Student: The target is a tetracycline repressor TetR C-terminal domain-containing protein from Streptomycetaceae: MHRRMTAGPLPADPPGAWQQQLTAFCRTLRTELLRHRDGAKVYGGARFTGTGYAASLEGHLRVMTEAGFTLAQAPRVGGTAYAYTMGFVSEEQGVRPMRDERREGYDIEEWAARLAAHPLAAAAGPEVFTDYDQQVEEGLRMIVAGAEAVYGGPS

The starting design is a 68-residue minibinder: HWYERALIIIAYRRGLTALEEQARNAPSPEAAQRARDGVRDLRQFAKDKGPDLTLDEVQAEIRRLLGR

Where do they meet?

Tutor: The binder's first helix lies against a largely helical target surface, including F25, L29, E32, Y53 and Y82. A binder loop runs alongside the target loop at G45 to R47. All structures and binding effects here are computed, not measured.

Student: Would you expect H1→S + D56→E + R63→A to help this binder engage the target?

Tutor: Yes, it is predicted to help. Binder D56 only grazes target T51 and G52, whereas the longer glutamate hydrogen-bonds to their backbones and rests against G50. Binder position 1 trades packing on target F48 for a backbone hydrogen bond with G45, and position 63 has no lasting contact either way. No single mutation can take the credit, and all three enter the parent sequence, on which variants are built.

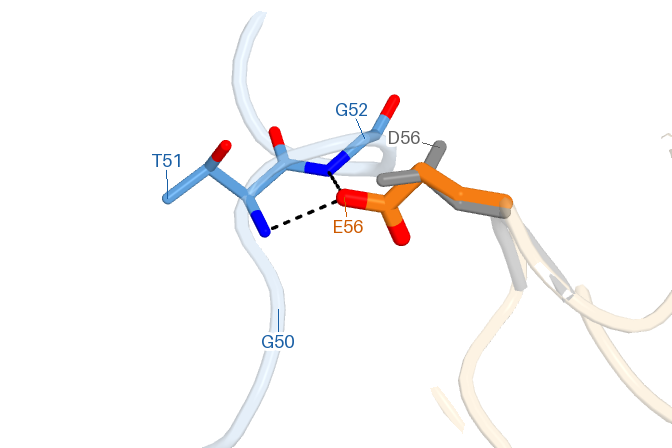
D56→E beside target G50, T51 and G52, with the old side chain gray, the new one orange and target residues blue. Dashes in these pictures mark polar contacts in a single prediction; the text follows the consensus of the predictions, so the two can differ.

Student: If S1→A were made, would you call the result a stronger or weaker binder?

Tutor: Neither; predicted binding is comparable. Alanine loses the backbone hydrogen bond with target G45 and just brushes that loop, suggesting the bond is dispensable. The parent sequence keeps serine.

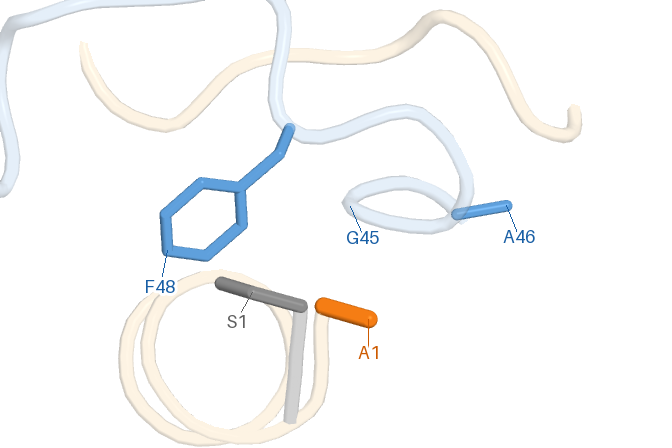
S1→A near target G45, A46 and F48.

Student: What is your best estimate for I10→N + A46→W + K47→W: does it strengthen, weaken or preserve binding?

Tutor: It weakens it greatly, by this estimate. Binder I10 nestles among target F25, T28, L29 and E32, while binder A46 and K47 lie by target Y43. The variant cannot be placed reliably. A polar asparagine in a mostly hydrophobic patch could be responsible, as could two bulky tryptophans.

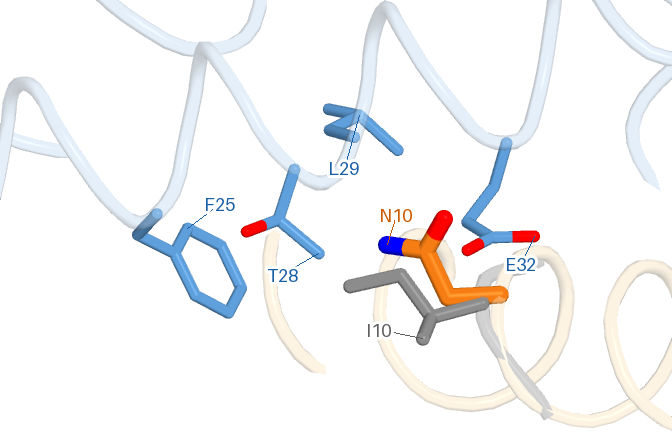
I10→N laid onto the parent sequence's pose, with target F25, T28, L29 and E32.

Student: Should L55→I help engagement?

Tutor: No, it is expected to hinder it severely. Both side chains pack against target Y53, so the contacts leave the drop largely unexplained. Isoleucine branches nearer the backbone, which may suit this position in the third helix less well.

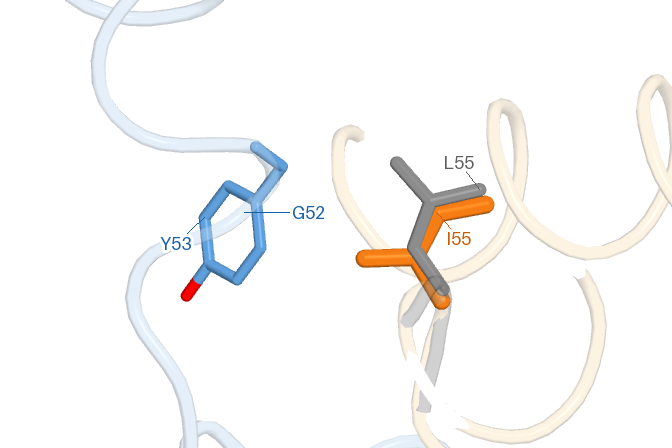
L55→I beside target G52 and Y53.

Student: Would D52→N give a stronger or weaker binder?

Tutor: Much weaker, as modelled. In the binder's loop, D52 forms a salt bridge with target R47. Asparagine is similar in size and still touches that arginine, but it is neutral, so the charge probably matters.

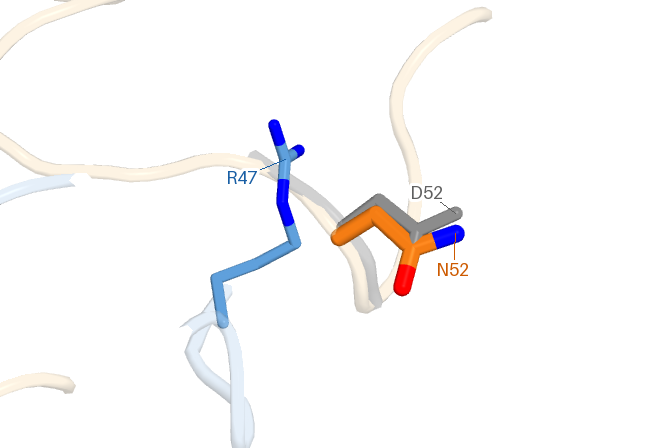
D52→N beside target R47.

Student: Could you estimate whether Y3→F + I8→A + T17→K strengthens, weakens or preserves binding?

Tutor: It sharply weakens predicted binding. Along the first helix, binder Y3 hydrogen-bonds to target S56, binder I8 covers target G44, and binder T17 skims target R35 and H36. No dependable arrangement emerges for the variant, and the three effects cannot be separated here.

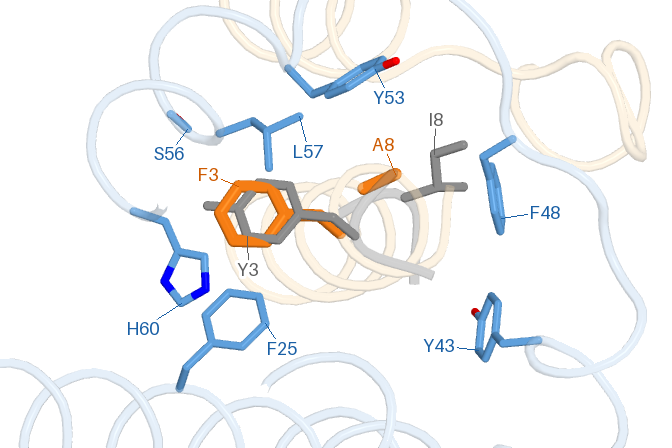
Y3→F + I8→A with target F25, Y43, F48, Y53, S56, L57 and H60.

Student: Would you expect R14→Q to help?

Tutor: No, the prediction is a large setback. R14, on the binder's first helix, makes a salt bridge with target E32. With glutamine the binder's placement becomes uncertain, plausibly because a neutral amide cannot replace that charge pairing.

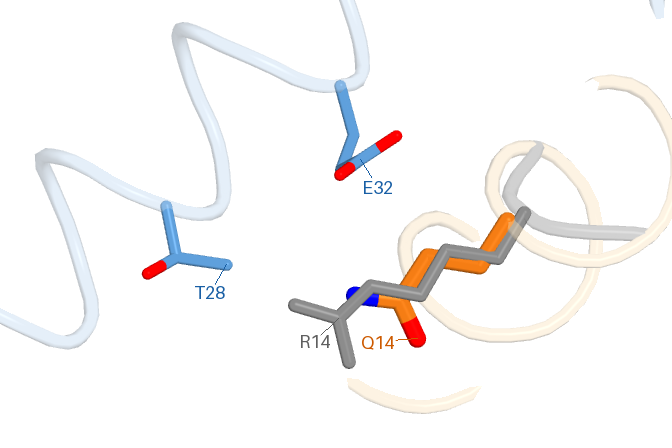
R14→Q near target T28 and E32.

Student: With Y3→F alone, is the binder stronger or weaker?

Tutor: Far weaker, by prediction. The ring still lies against target F25, S56, L57 and H60, but without the hydroxyl it loses its hydrogen bonds to the side chain and backbone of S56. Packing alone appears insufficient here.

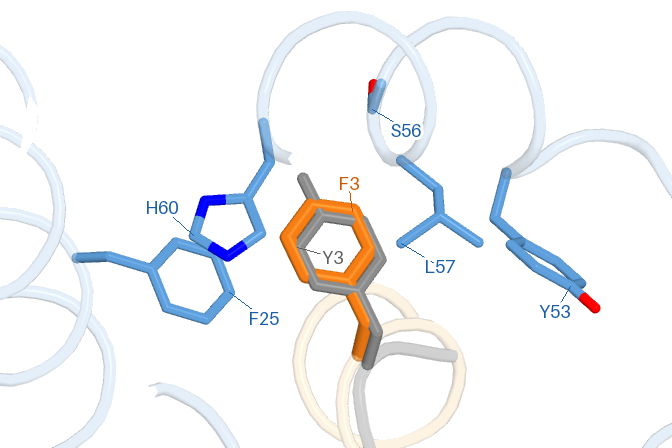
Y3→F among target F25, Y53, S56, L57 and H60.

Student: Does R14→W strengthen, weaken or preserve binding?

Tutor: It weakens it markedly, by this estimate. The variant has no trustworthy docked position. Tryptophan offers a broad surface but no positive charge for target E32, which again points to the salt bridge.

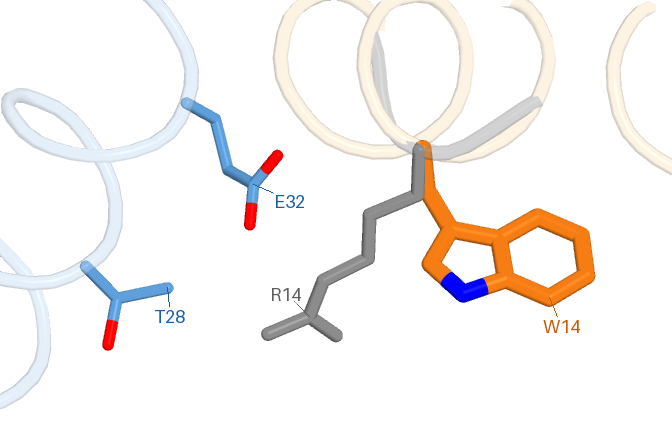
R14→W laid onto the parent sequence's pose, with target T28 and E32.

Student: Would L7→V help the binder engage?

Tutor: No, it is predicted to hinder it badly. Binder L7 reaches from the first helix to the rings of target F25 and Y53. Valine's contacts cannot be assigned with confidence, but it may be too short to fill that space, and it favors helices less.

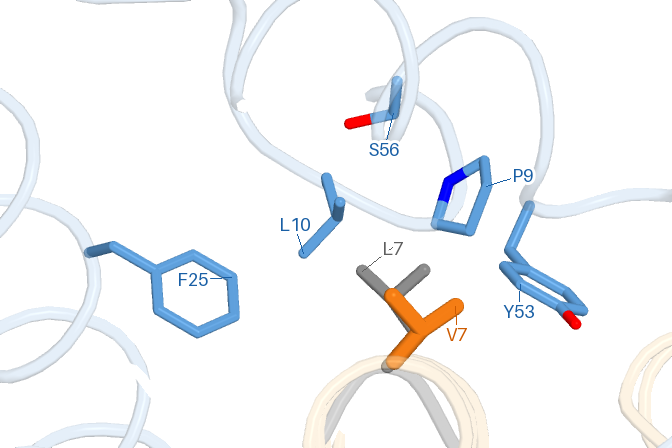
L7→V with target P9, L10, F25, Y53 and S56.

Student: If S1→H + R14→Y + Q59→L were made, would the result be stronger or weaker?

Tutor: Much weaker, as computed. Binder position 1 returns to its starting residue, position 59 has no stable target contact to lose, and position 14 gives up the charge that pairs with target E32. The new interface is uncertain, but the single mutations at 14 make that loss the likeliest cause.

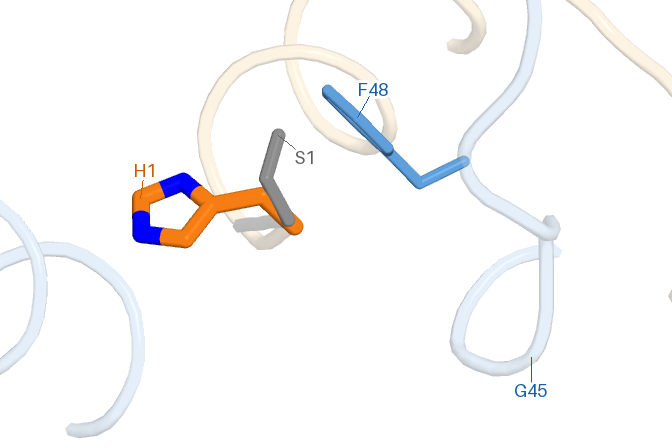
S1→H near target G45 and F48.

Student: What is your estimate for W2→Y + R13→Y + L53→N?

Tutor: It weakens predicted binding. Binder Y2 still lies on target G78, G79 and Y82. Binder Y13 packs more widely than arginine but loses the hydrogen bond to target K41's backbone. Binder N53 exchanges a backbone pairing with target G45 for a hydrogen bond to Y43. The blame is unclear, but new contacts evidently need not mean improvement.

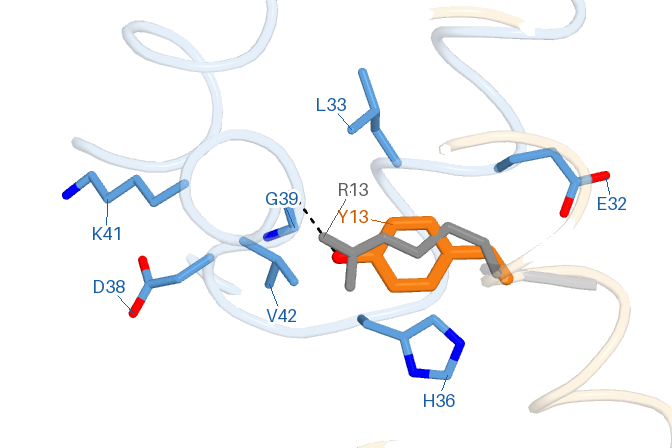
R13→Y among target E32, L33, H36, D38, G39, K41 and V42.

Student: Would you expect E4→H + R13→S + R14→W to help?

Tutor: No, modelled engagement is far poorer. Binder H4 gains a hydrogen bond to target F48's backbone, and binder S13 bonds to target E32 and H36. However, binder W14 hardly meets target E32, and the salt bridge is gone. Since R14→W is so damaging alone, it may mask whatever the others do.

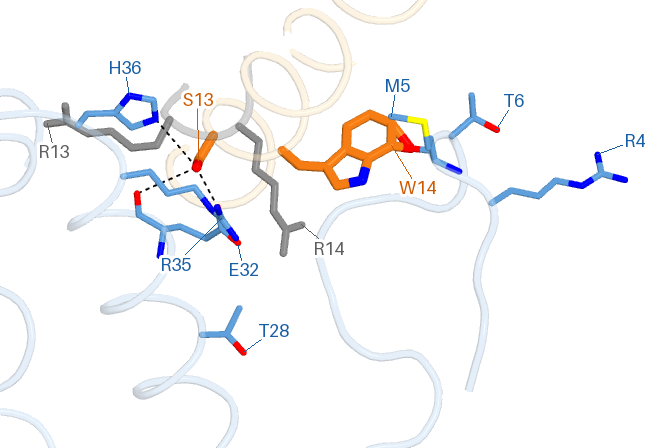
R13→S + R14→W with target residues including T28, E32, R35 and H36.

Student: Would you call the T17→Q variant stronger or weaker?

Tutor: Far weaker, in the prediction. Binder T17 makes only glancing contact with target R35 and H36, yet glutamine leaves no convincing complex. The contacts do not explain this.

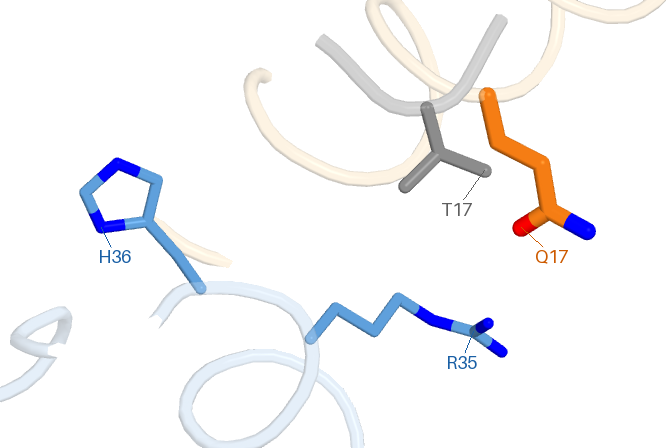
T17→Q near target R35 and H36.

Student: Do you estimate that L55→D strengthens, weakens or preserves binding?

Tutor: It weakens it greatly, by this estimate. Binder L55 leans on target Y53, and with aspartate the binding geometry is unresolved. A short, charged group probably suits that ring poorly. Given the isoleucine result, shape seems to matter as well as hydrophobicity.

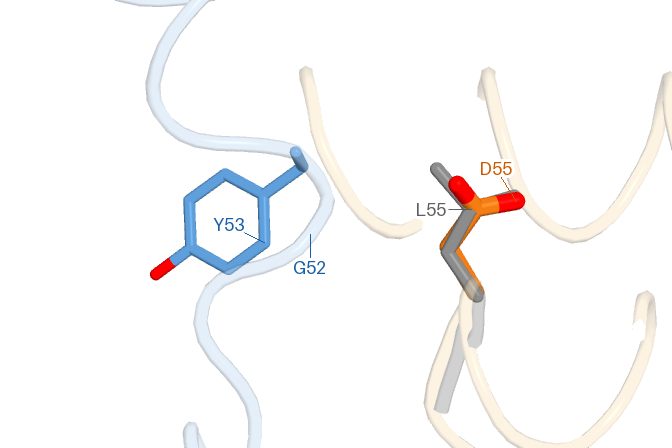
L55→D beside target G52 and Y53.

Student: Should R13→S alone help engagement?

Tutor: Yes, it is predicted to help greatly. Arginine reaches to the backbone of target G39 and K41, whereas serine hydrogen-bonds to target E32 and H36. Neighboring binder Y12 also gains packing on target D38 and G39 and a hydrogen bond to D38, so the smaller residue may let the helix settle more snugly. This becomes the parent sequence, and it shows how a combination can hide a useful mutation.

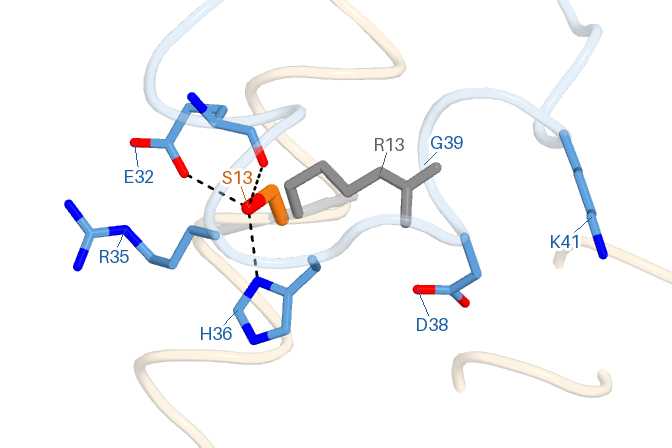
R13→S with target E32, R35, H36, D38, G39 and K41.

Student: From there, would Y3→L + Y12→I + L16→Q make a stronger or weaker binder?

Tutor: Much weaker, as predicted. Binder L3 keeps some packing but cannot hydrogen-bond to target S56, and binder I12 touches target Y43 instead of bonding to D38. Binder Q16 adds a hydrogen bond to target H36, which leucine only packs against. Y3→F makes position 3 a likely culprit, though the others may contribute.

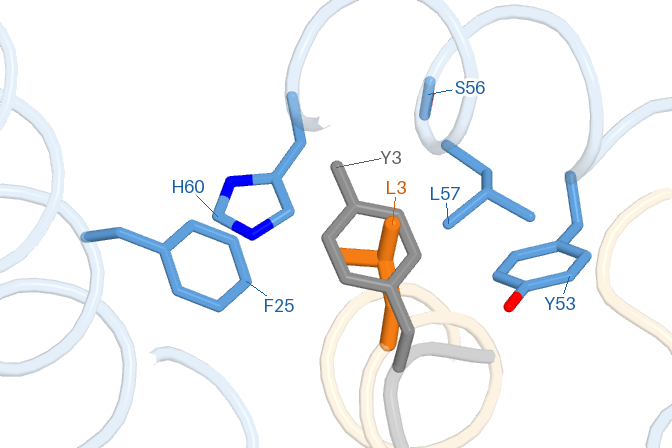
Y3→L among target F25, Y53, S56, L57 and H60.

Student: Which design comes out best overall?

Tutor: The one carrying H1→S + R13→S + D56→E + R63→A, with a confidently modelled interface and far better predicted binding than the start: SWYERALIIIAYSRGLTALEEQARNAPSPEAAQRARDGVRDLRQFAKDKGPDLTLEEVQAEIARLLGR

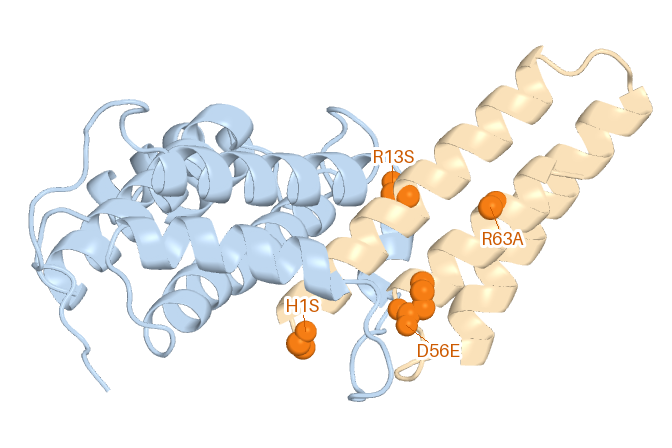
The final complex, with the target pale blue, the binder pale orange and side chains that differ from the start as orange spheres.

Student: So what does this target want from a binder?

Tutor: The predictions favor a helix with a hydrophobic face, where binder W2, A6, L7, I9 and I10 cover the surface around target F25, L29, Y53 and Y82. Specific polar partners flank it: tyrosine at binder position 3 for target S56, a small serine at 13 for target E32 and H36, and arginine at 14 for target E32. Beyond that helix, they favor aspartate at 52 for target R47 and leucine at 55 for target Y53. Binder Y12 and E56 also look useful, though neither is tested alone, while position 1 tolerates alanine.

They argue against removing the charges at binder positions 14 and 52, dropping the hydroxyl at 3, shortening or reshaping the leucines at 7 and 55, or putting glutamine at 17. At this site, even chemically conservative mutations can carry a large predicted cost.